# A helical minibinder on a Bradyrhizobium EAL domain-containing protein

The surface this binder covers is a group of helices and a connecting loop. Nonpolar side chains lie across its middle, with acidic residues and a few basic ones around them. It belongs to an EAL domain-containing protein from Bradyrhizobium, and the sequence here may be just one domain of that protein.

Target sequence: MVDLTAETARLMKVTEAIVAELDRQGVAEAVADLGFDPLEVARVVIRAADVNLVPISRAADLMHLTDTPAETARLTKVAEAIVREMNRQGVADTLEDQDFAVMELARVVIRAADGEVVPFRRPYS

Starting binder, 65 residues long: MLLRMIRYLHRLMSGREYMEMWRRIRAIRQRLAAEGKSDEEILRAYEEFLREVLAPAEAAARRRQ

Every structure and every effect on binding described here is computed, not measured.

In the starting design, binder helix 1 lies against the target's Leu11, Met12 and Leu39 and reaches its loop at Gly35 to Asp37. Helix 2 runs from the target's acidic Asp33, Glu29 and Asp23 toward its Glu16 and Lys13. Helix 3 meets the target between Thr8 and Glu16. Each trial alters the running best, initially the starting design, and is compared with it.

## Around the target's Met12

Trial 1 places L2I and Q30R in the binder, and the prediction is a better binder than the running best. Binder residue 2, in helix 1, rests against the target's Met12 as either leucine or isoleucine. Binder residue 30, in helix 2, has no lasting contact with the target before or after, although the binder's nearby Arg26 now touches the target's Glu16.

Isoleucine may fit the methionine better, or the added positive charge may suit an acidic target, but the contacts do not settle it. Both changes are carried forward.

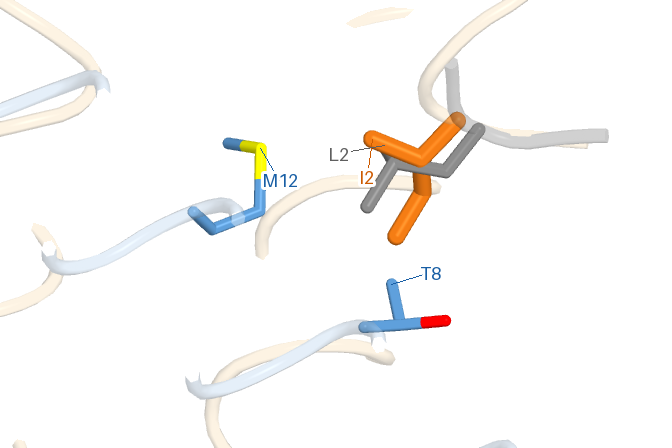
L2I beside the target's Thr8 and Met12, with the old side chain in gray, the new one in orange and target residues in blue. Throughout, dashed lines are the polar contacts of just the one model drawn; the discussion ignores those that don't recur across predictions.

With R16Y and L43M in trial 2, the modelled association with the target seems to hold. Binder residue 16, in helix 2, lies against the target's Glu29 as either arginine or tyrosine. In helix 3, the binder's Leu43 covers the target's Thr5, Thr8 and Ala9, while methionine gives up Thr5 and reaches Met12. The binder's Arg29 also ceases to sit near the target's like-charged Lys13.

One nonpolar contact may simply replace another, or the two changes may offset each other. Neither is kept.

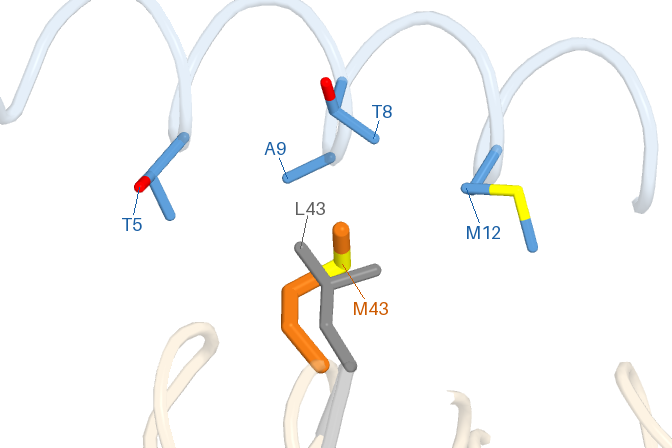
L43M with the target's Thr5, Thr8, Ala9 and Met12.

## The target's loop

Trial 3 brings H10Y and A33D, and there is reason to expect that they make binding stronger. The binder's His10, in helix 1, only grazes the target's Gly35 and Phe36. Tyrosine forms a hydrogen bond to the backbone of Gly35 and lies against the target's Asp37. Binder residue 33, in helix 2, makes no stable contact as alanine or aspartate.

The longer reach of the tyrosine hydroxyl is a plausible explanation, though the trial does not separate the two changes. Both join the running best.

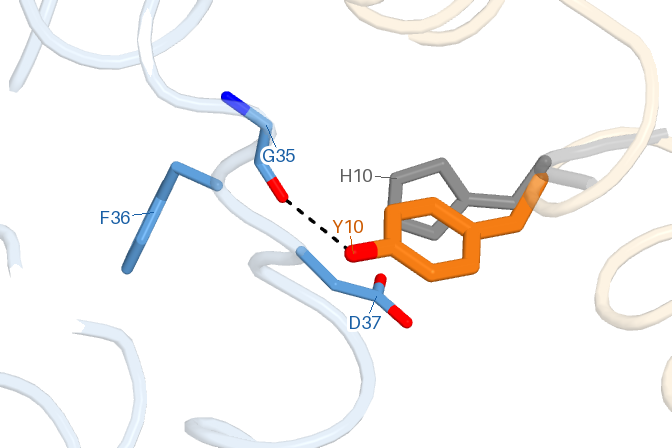
H10Y with the target's Gly35, Phe36 and Asp37, the old binder being laid onto the new pose.

## The acidic patch and the surface under helix 3

In trial 4, R23L and L43I are predicted to yield a looser binder. The binder's Arg23, in helix 2, forms salt bridges with the target's Asp23 and Glu29. Leucine touches the target's Val19 and Asp23 but offers no charge. At binder position 43, isoleucine keeps the target's Thr8 and Ala9 and loses Thr5.

New contacts appear elsewhere, from binder Ile2 to target Thr8 and from binder Arg16 to target Asp33, apparently without compensating. The lost salt bridges are a likely cost, though either change could contribute. Both are dropped.

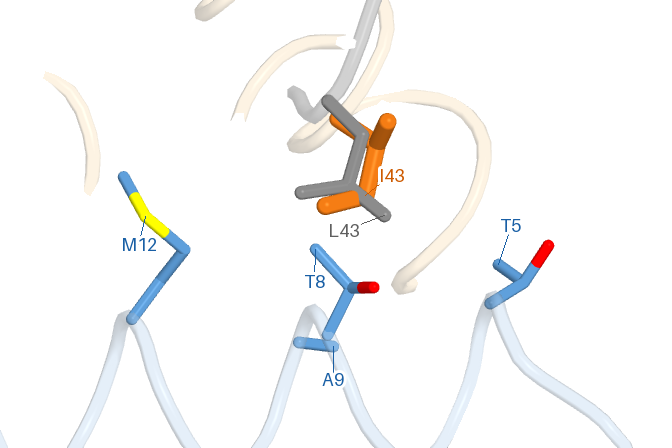
L43I with the target's Thr5, Thr8, Ala9 and Met12.

For Y18H and L43S in trial 5, the model expects binding to fall sharply. The binder's Tyr18, in helix 2, lies against the target's Asp37 and hydrogen-bonds to it, whereas the shorter histidine only brushes Asp37 and Pro38. Serine at binder position 43 leaves the target's Thr5, Thr8 and Ala9 for a faint contact with its Leu4.

Although the binder's Met19 gains the target's Ala28, two separate parts of the interface are thinned at once, which may explain the size of the loss. The running best stands.

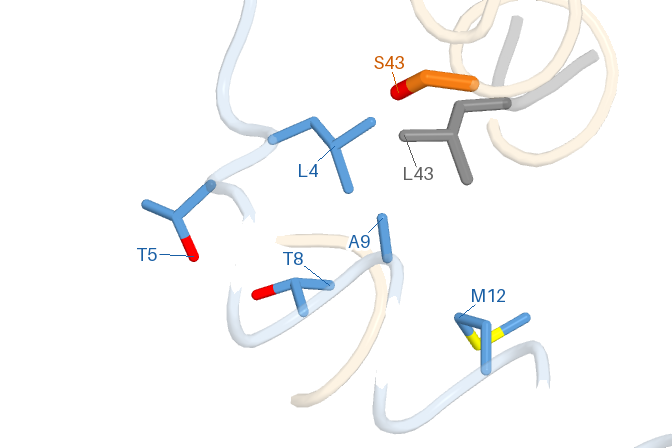
L43S with the target's Leu4, Thr5, Thr8, Ala9 and Met12.

Here is what Y10H and R23K do in trial 6: they greatly lower predicted affinity. Histidine at binder position 10 still touches the target's Asp37, but the hydrogen bond to the Gly35 backbone is gone. Lysine at binder position 23 preserves the salt bridges to the target's Asp23 and Glu29.

The visible loss is at the loop, in agreement with trial 3. Lysine may also cost something, since it offers fewer hydrogen-bonding arrangements than arginine. Neither change is retained.

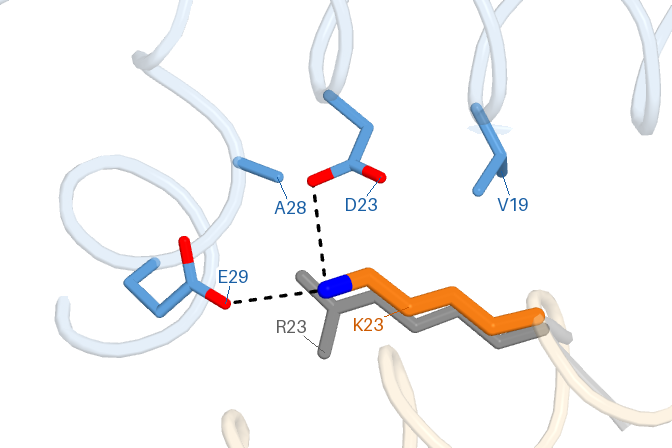
R23K with the target's Val19, Asp23, Ala28 and Glu29.

## The nonpolar middle and its borders

Trial 7 puts W22Q alone in the binder, and the prediction is a much poorer binder than the running best. The binder's Trp22, in helix 2, spreads across the target's Met12, Thr15, Glu16, Val19, Pro38 and Leu39. Glutamine retains only Val19.

Because the change stands alone, the loss belongs to this position. The broad indole ring probably fills a largely nonpolar space that a slender polar side chain cannot. Tryptophan stays.

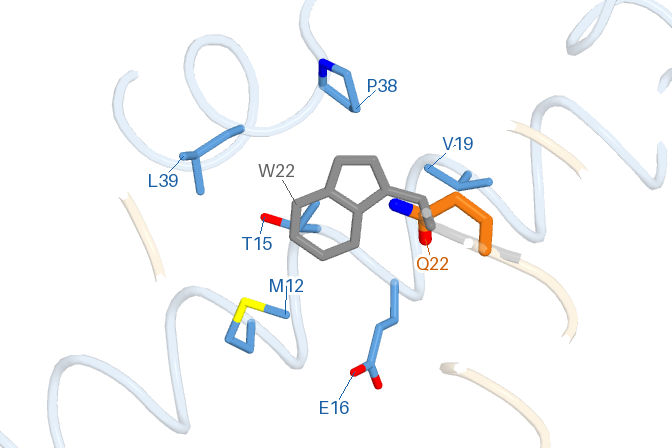
W22Q among the target's Met12, Thr15, Glu16, Val19, Pro38 and Leu39.

With R23M and Y46W in trial 8, the modelled association seems to deteriorate severely. Methionine at binder position 23 trades the salt bridges with the target's Asp23 and Glu29 for contact with its Val19. In helix 3, the binder's Tyr46 touches the target's Met12 and hydrogen-bonds to its Glu16, while tryptophan keeps only Met12.

The binder also shifts on the target. Lost polar interactions and the bulkier ring could each play a part, and both changes are discarded.

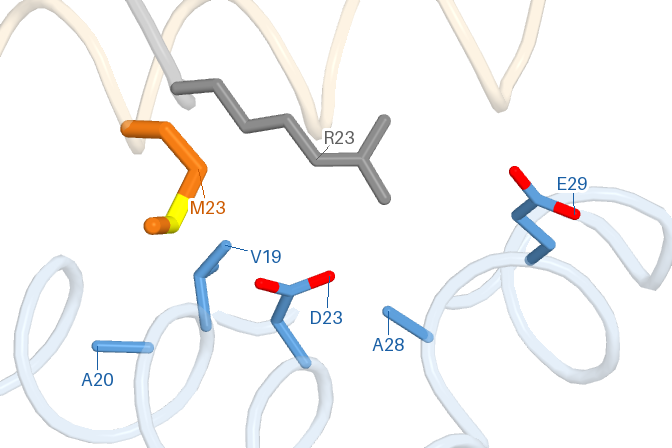
R23M with the target's Val19, Ala20, Asp23, Ala28 and Glu29.

Trial 9 combines L3E and Y18H, which are expected to make binding weaker. The binder's Leu3, in helix 1, nestles against the target's Thr8, Leu11 and Leu39. Glutamate keeps Leu11 and forms a salt bridge with the target's Arg43. The binder's His18 again lacks the hydrogen bond to the target's Asp37, merely skimming Phe36 and Pro38.

Elsewhere, binder Ile2 gains target Thr8 and binder Met19 gains target Ala28. These additions and the new salt bridge seem insufficient to repay what the two positions lose, and the pair is set aside.

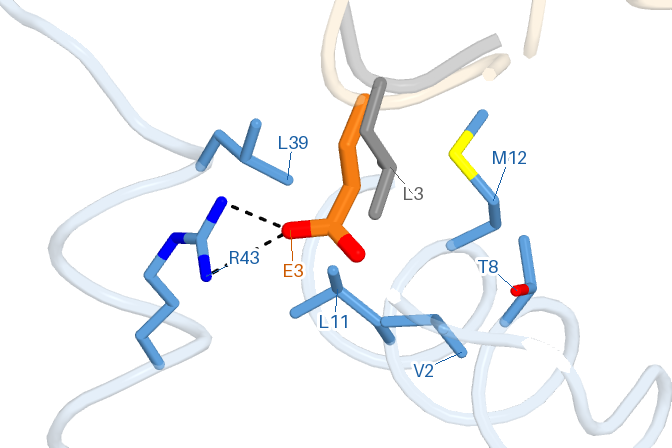
L3E with target residues including Thr8, Leu11, Leu39 and Arg43.

W22T, applied in trial 10, is predicted to yield a far looser binder. No reliable placement on the target emerges, so the contacts of threonine cannot be described. It is much smaller than tryptophan and presumably cannot span the target surface from Met12 to Leu39, an inference that also fits the glutamine result. The binder keeps Trp22.

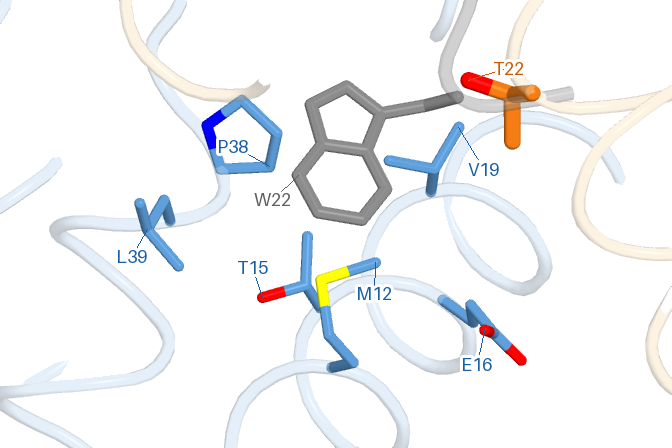
W22T with the target's Met12, Thr15, Glu16, Val19, Pro38 and Leu39.

For L3A and R29Y in trial 11, the model expects binding to fall steeply. Alanine at binder position 3 loses the target's Thr8, Leu11 and Leu39 and scarcely reaches its Arg43. The binder's Arg29, in helix 2, lies along the target's Glu16 and forms a salt bridge with it. Tyrosine touches the target's Lys13 and Glu16 but cannot pair charges.

Nonpolar contact and a salt bridge disappear together, so their shares of the loss are unknown. Neither change is kept.

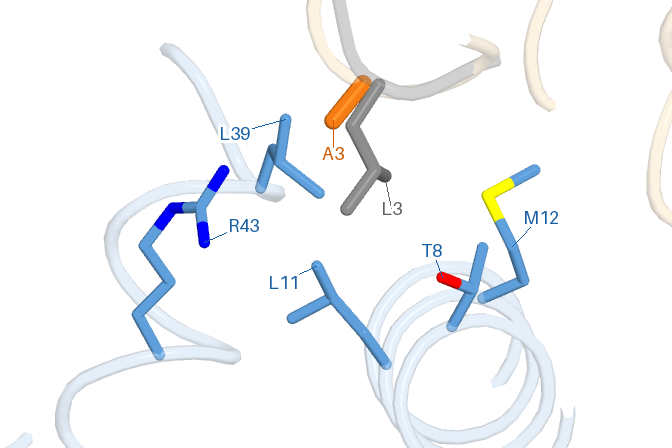
L3A with the target's Thr8, Leu11, Met12, Leu39 and Arg43.

## The target's charged side chains

Trial 12 makes the single change R23E, and it lowers predicted affinity. Where the binder's arginine pairs with the target's Asp23 and Glu29, glutamate sets a negative charge near Asp23. Binder Met19 gains target Pro38 and binder Arg26 gains target Val19, but turning attraction into repulsion probably outweighs both. Arg23 remains in the binder.

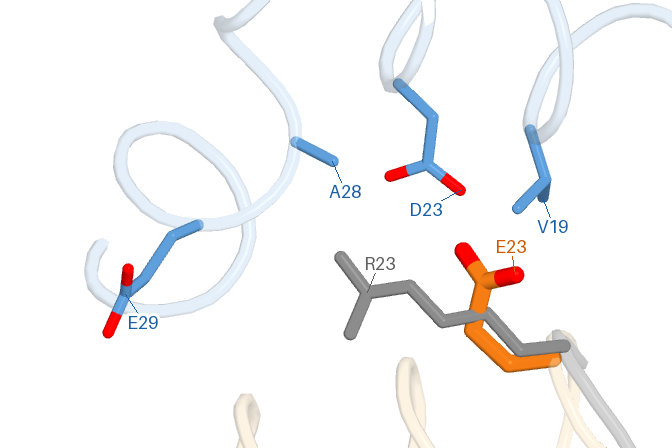
R23E with the target's Val19, Asp23, Ala28 and Glu29.

Trial 13 places R26K in the binder, and the prediction is a poorer binder than the running best. At this helix 2 position, both side chains are positive and both rest on the target's Glu16 and Ala20, so the contacts do not explain the result. The flat, broad end of arginine may simply fit better. The change is dropped, a reminder that a conservative substitution need not be neutral.

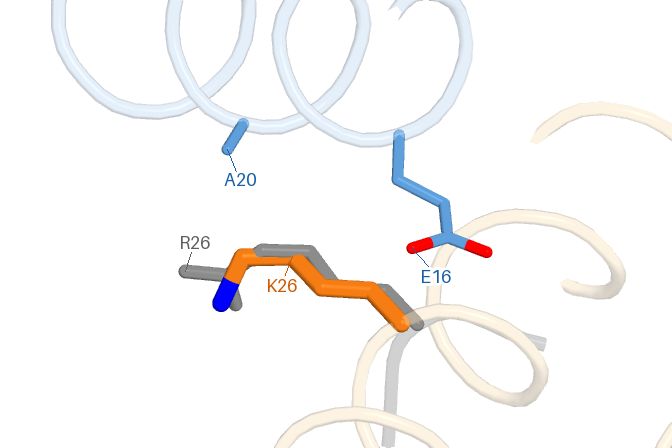
R26K beside the target's Glu16 and Ala20.

With R7Q and R16E in trial 14, the modelled association seems to deteriorate. In the running best, binder Arg7 in helix 1 sits near the target's like-charged Arg43, and glutamine there has no persistent contact. The binder's Arg16 by now forms salt bridges with the target's Glu29 and Asp33, whereas glutamate only grazes its Ala32.

Reversing a charge that faces acidic residues is a likely cost, though R7Q may contribute too. Both changes are left behind.

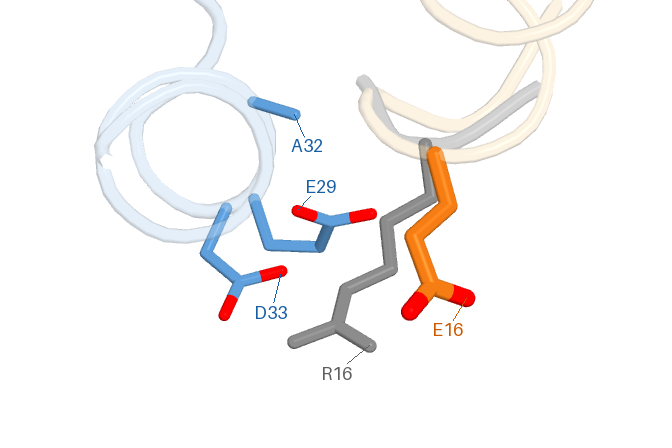
R16E with the target's Glu29, Ala32 and Asp33.

Trial 15 pairs R7N with R23E, and there is reason to expect much weaker binding. The binder's Glu23 again loses the salt bridges and sits near the target's Asp23, with the same gains elsewhere as in trial 12. Asparagine at binder position 7 lightly touches the target's Leu39 and Arg43.

R23E alone does less damage to the same running best, which suggests that R7N adds a cost. The contacts do not show why, since removing a positive charge near the target's Arg43 looks helpful. Neither change is adopted.

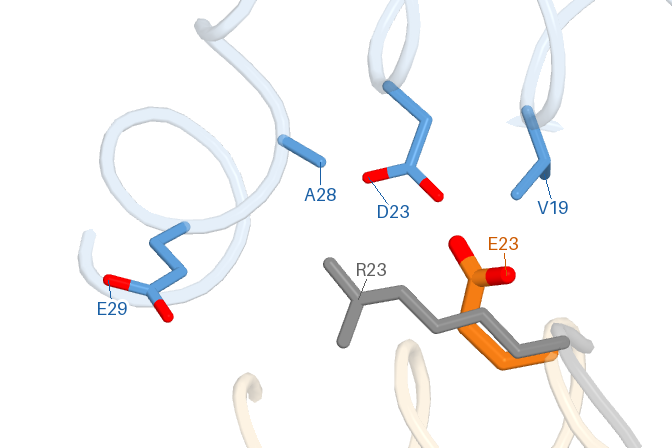
R23E shown against the target's Val19, Asp23, Ala28 and Glu29.

Y46Q, applied in trial 16, is predicted to yield a tighter binder. Glutamine at binder position 46 gives up tyrosine's contact with the target's Met12 but keeps the hydrogen bond to its Glu16.

The hydrogen bond may matter more here than an aromatic ring, and a flexible amide may make it with less crowding. This fits trial 8, where tryptophan keeps Met12 and loses the bond, although a second change clouds that comparison. Y46Q enters the running best.

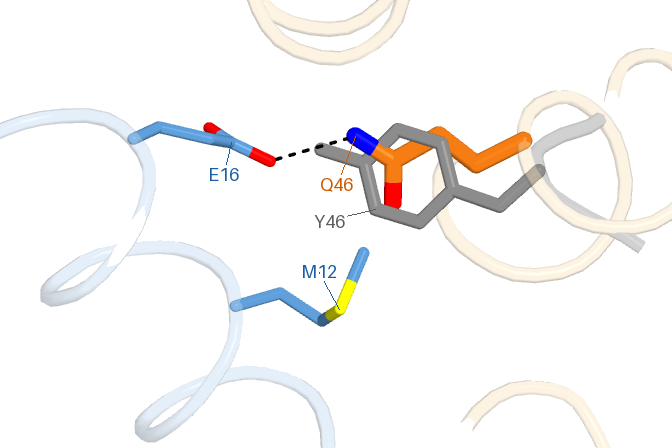
Y46Q beside the target's Met12 and Glu16.

For R16L and R26K in trial 17, the model expects binding to fall. Leucine at binder position 16 still touches the target's Glu29 but forfeits the salt bridges to Glu29 and Asp33. The binder's Lys26 keeps arginine's contacts with the target's Glu16 and Ala20.

R26K is unfavorable by itself in trial 13, so the cost of R16L remains uncertain. Neither is carried forward.

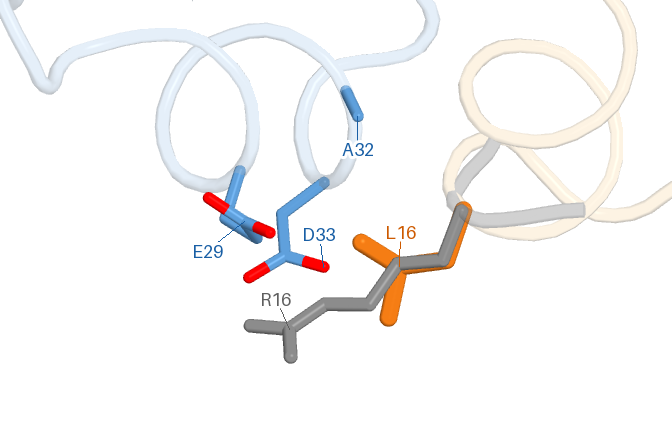
R16L with the target's Glu29, Ala32 and Asp33.

## The whole interface

The best design overall comes from trial 16. It carries L2I, H10Y, Q30R, A33D and Y46Q, and is predicted to bind far better than the starting design, with a confidently modelled interface.

Final binder: MILRMIRYLYRLMSGREYMEMWRRIRAIRRRLDAEGKSDEEILRAQEEFLREVLAPAEAAARRRQ

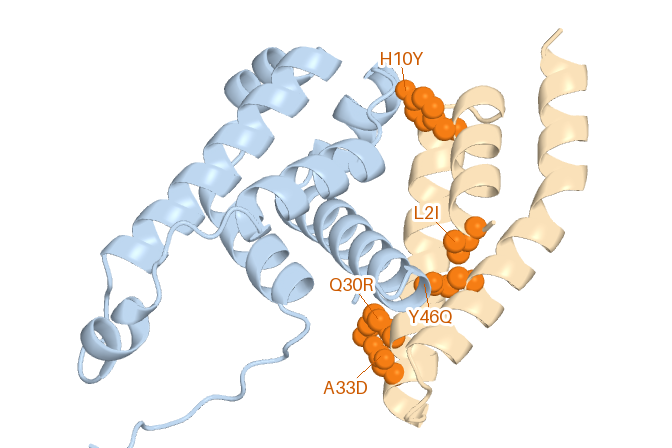
The final complex, with the target in pale blue, the binder in pale orange and side chains that differ from the start as orange spheres.

The predictions favor a binder built around tryptophan at position 22, covering the target's nonpolar middle near Met12, Val19 and Leu39. Leucines at binder positions 3 and 43 extend that cover, and methionine appears tolerable at 43. At the target's loop, they favor tyrosines at binder positions 10 and 18, which hydrogen-bond to the Gly35 backbone and to Asp37 respectively. The evidence for these leucines and tyrosines comes from paired changes.

Toward the target's acidic residues, the predictions favor arginine at binder position 23, facing Asp23 and Glu29, with arginine at 26 and glutamine at 46, both meeting Glu16. Single changes support each of these. Arginines at binder positions 7, 16 and 29 have less direct support, and tyrosine at 16 appears tolerated in an earlier design.

The clearest things to avoid in the binder are a smaller polar residue at 22, a negative charge at 23 and lysine at 26. Paired changes also argue against histidine at 10 or 18, very small side chains at 3 or 43, and an uncharged residue at 23.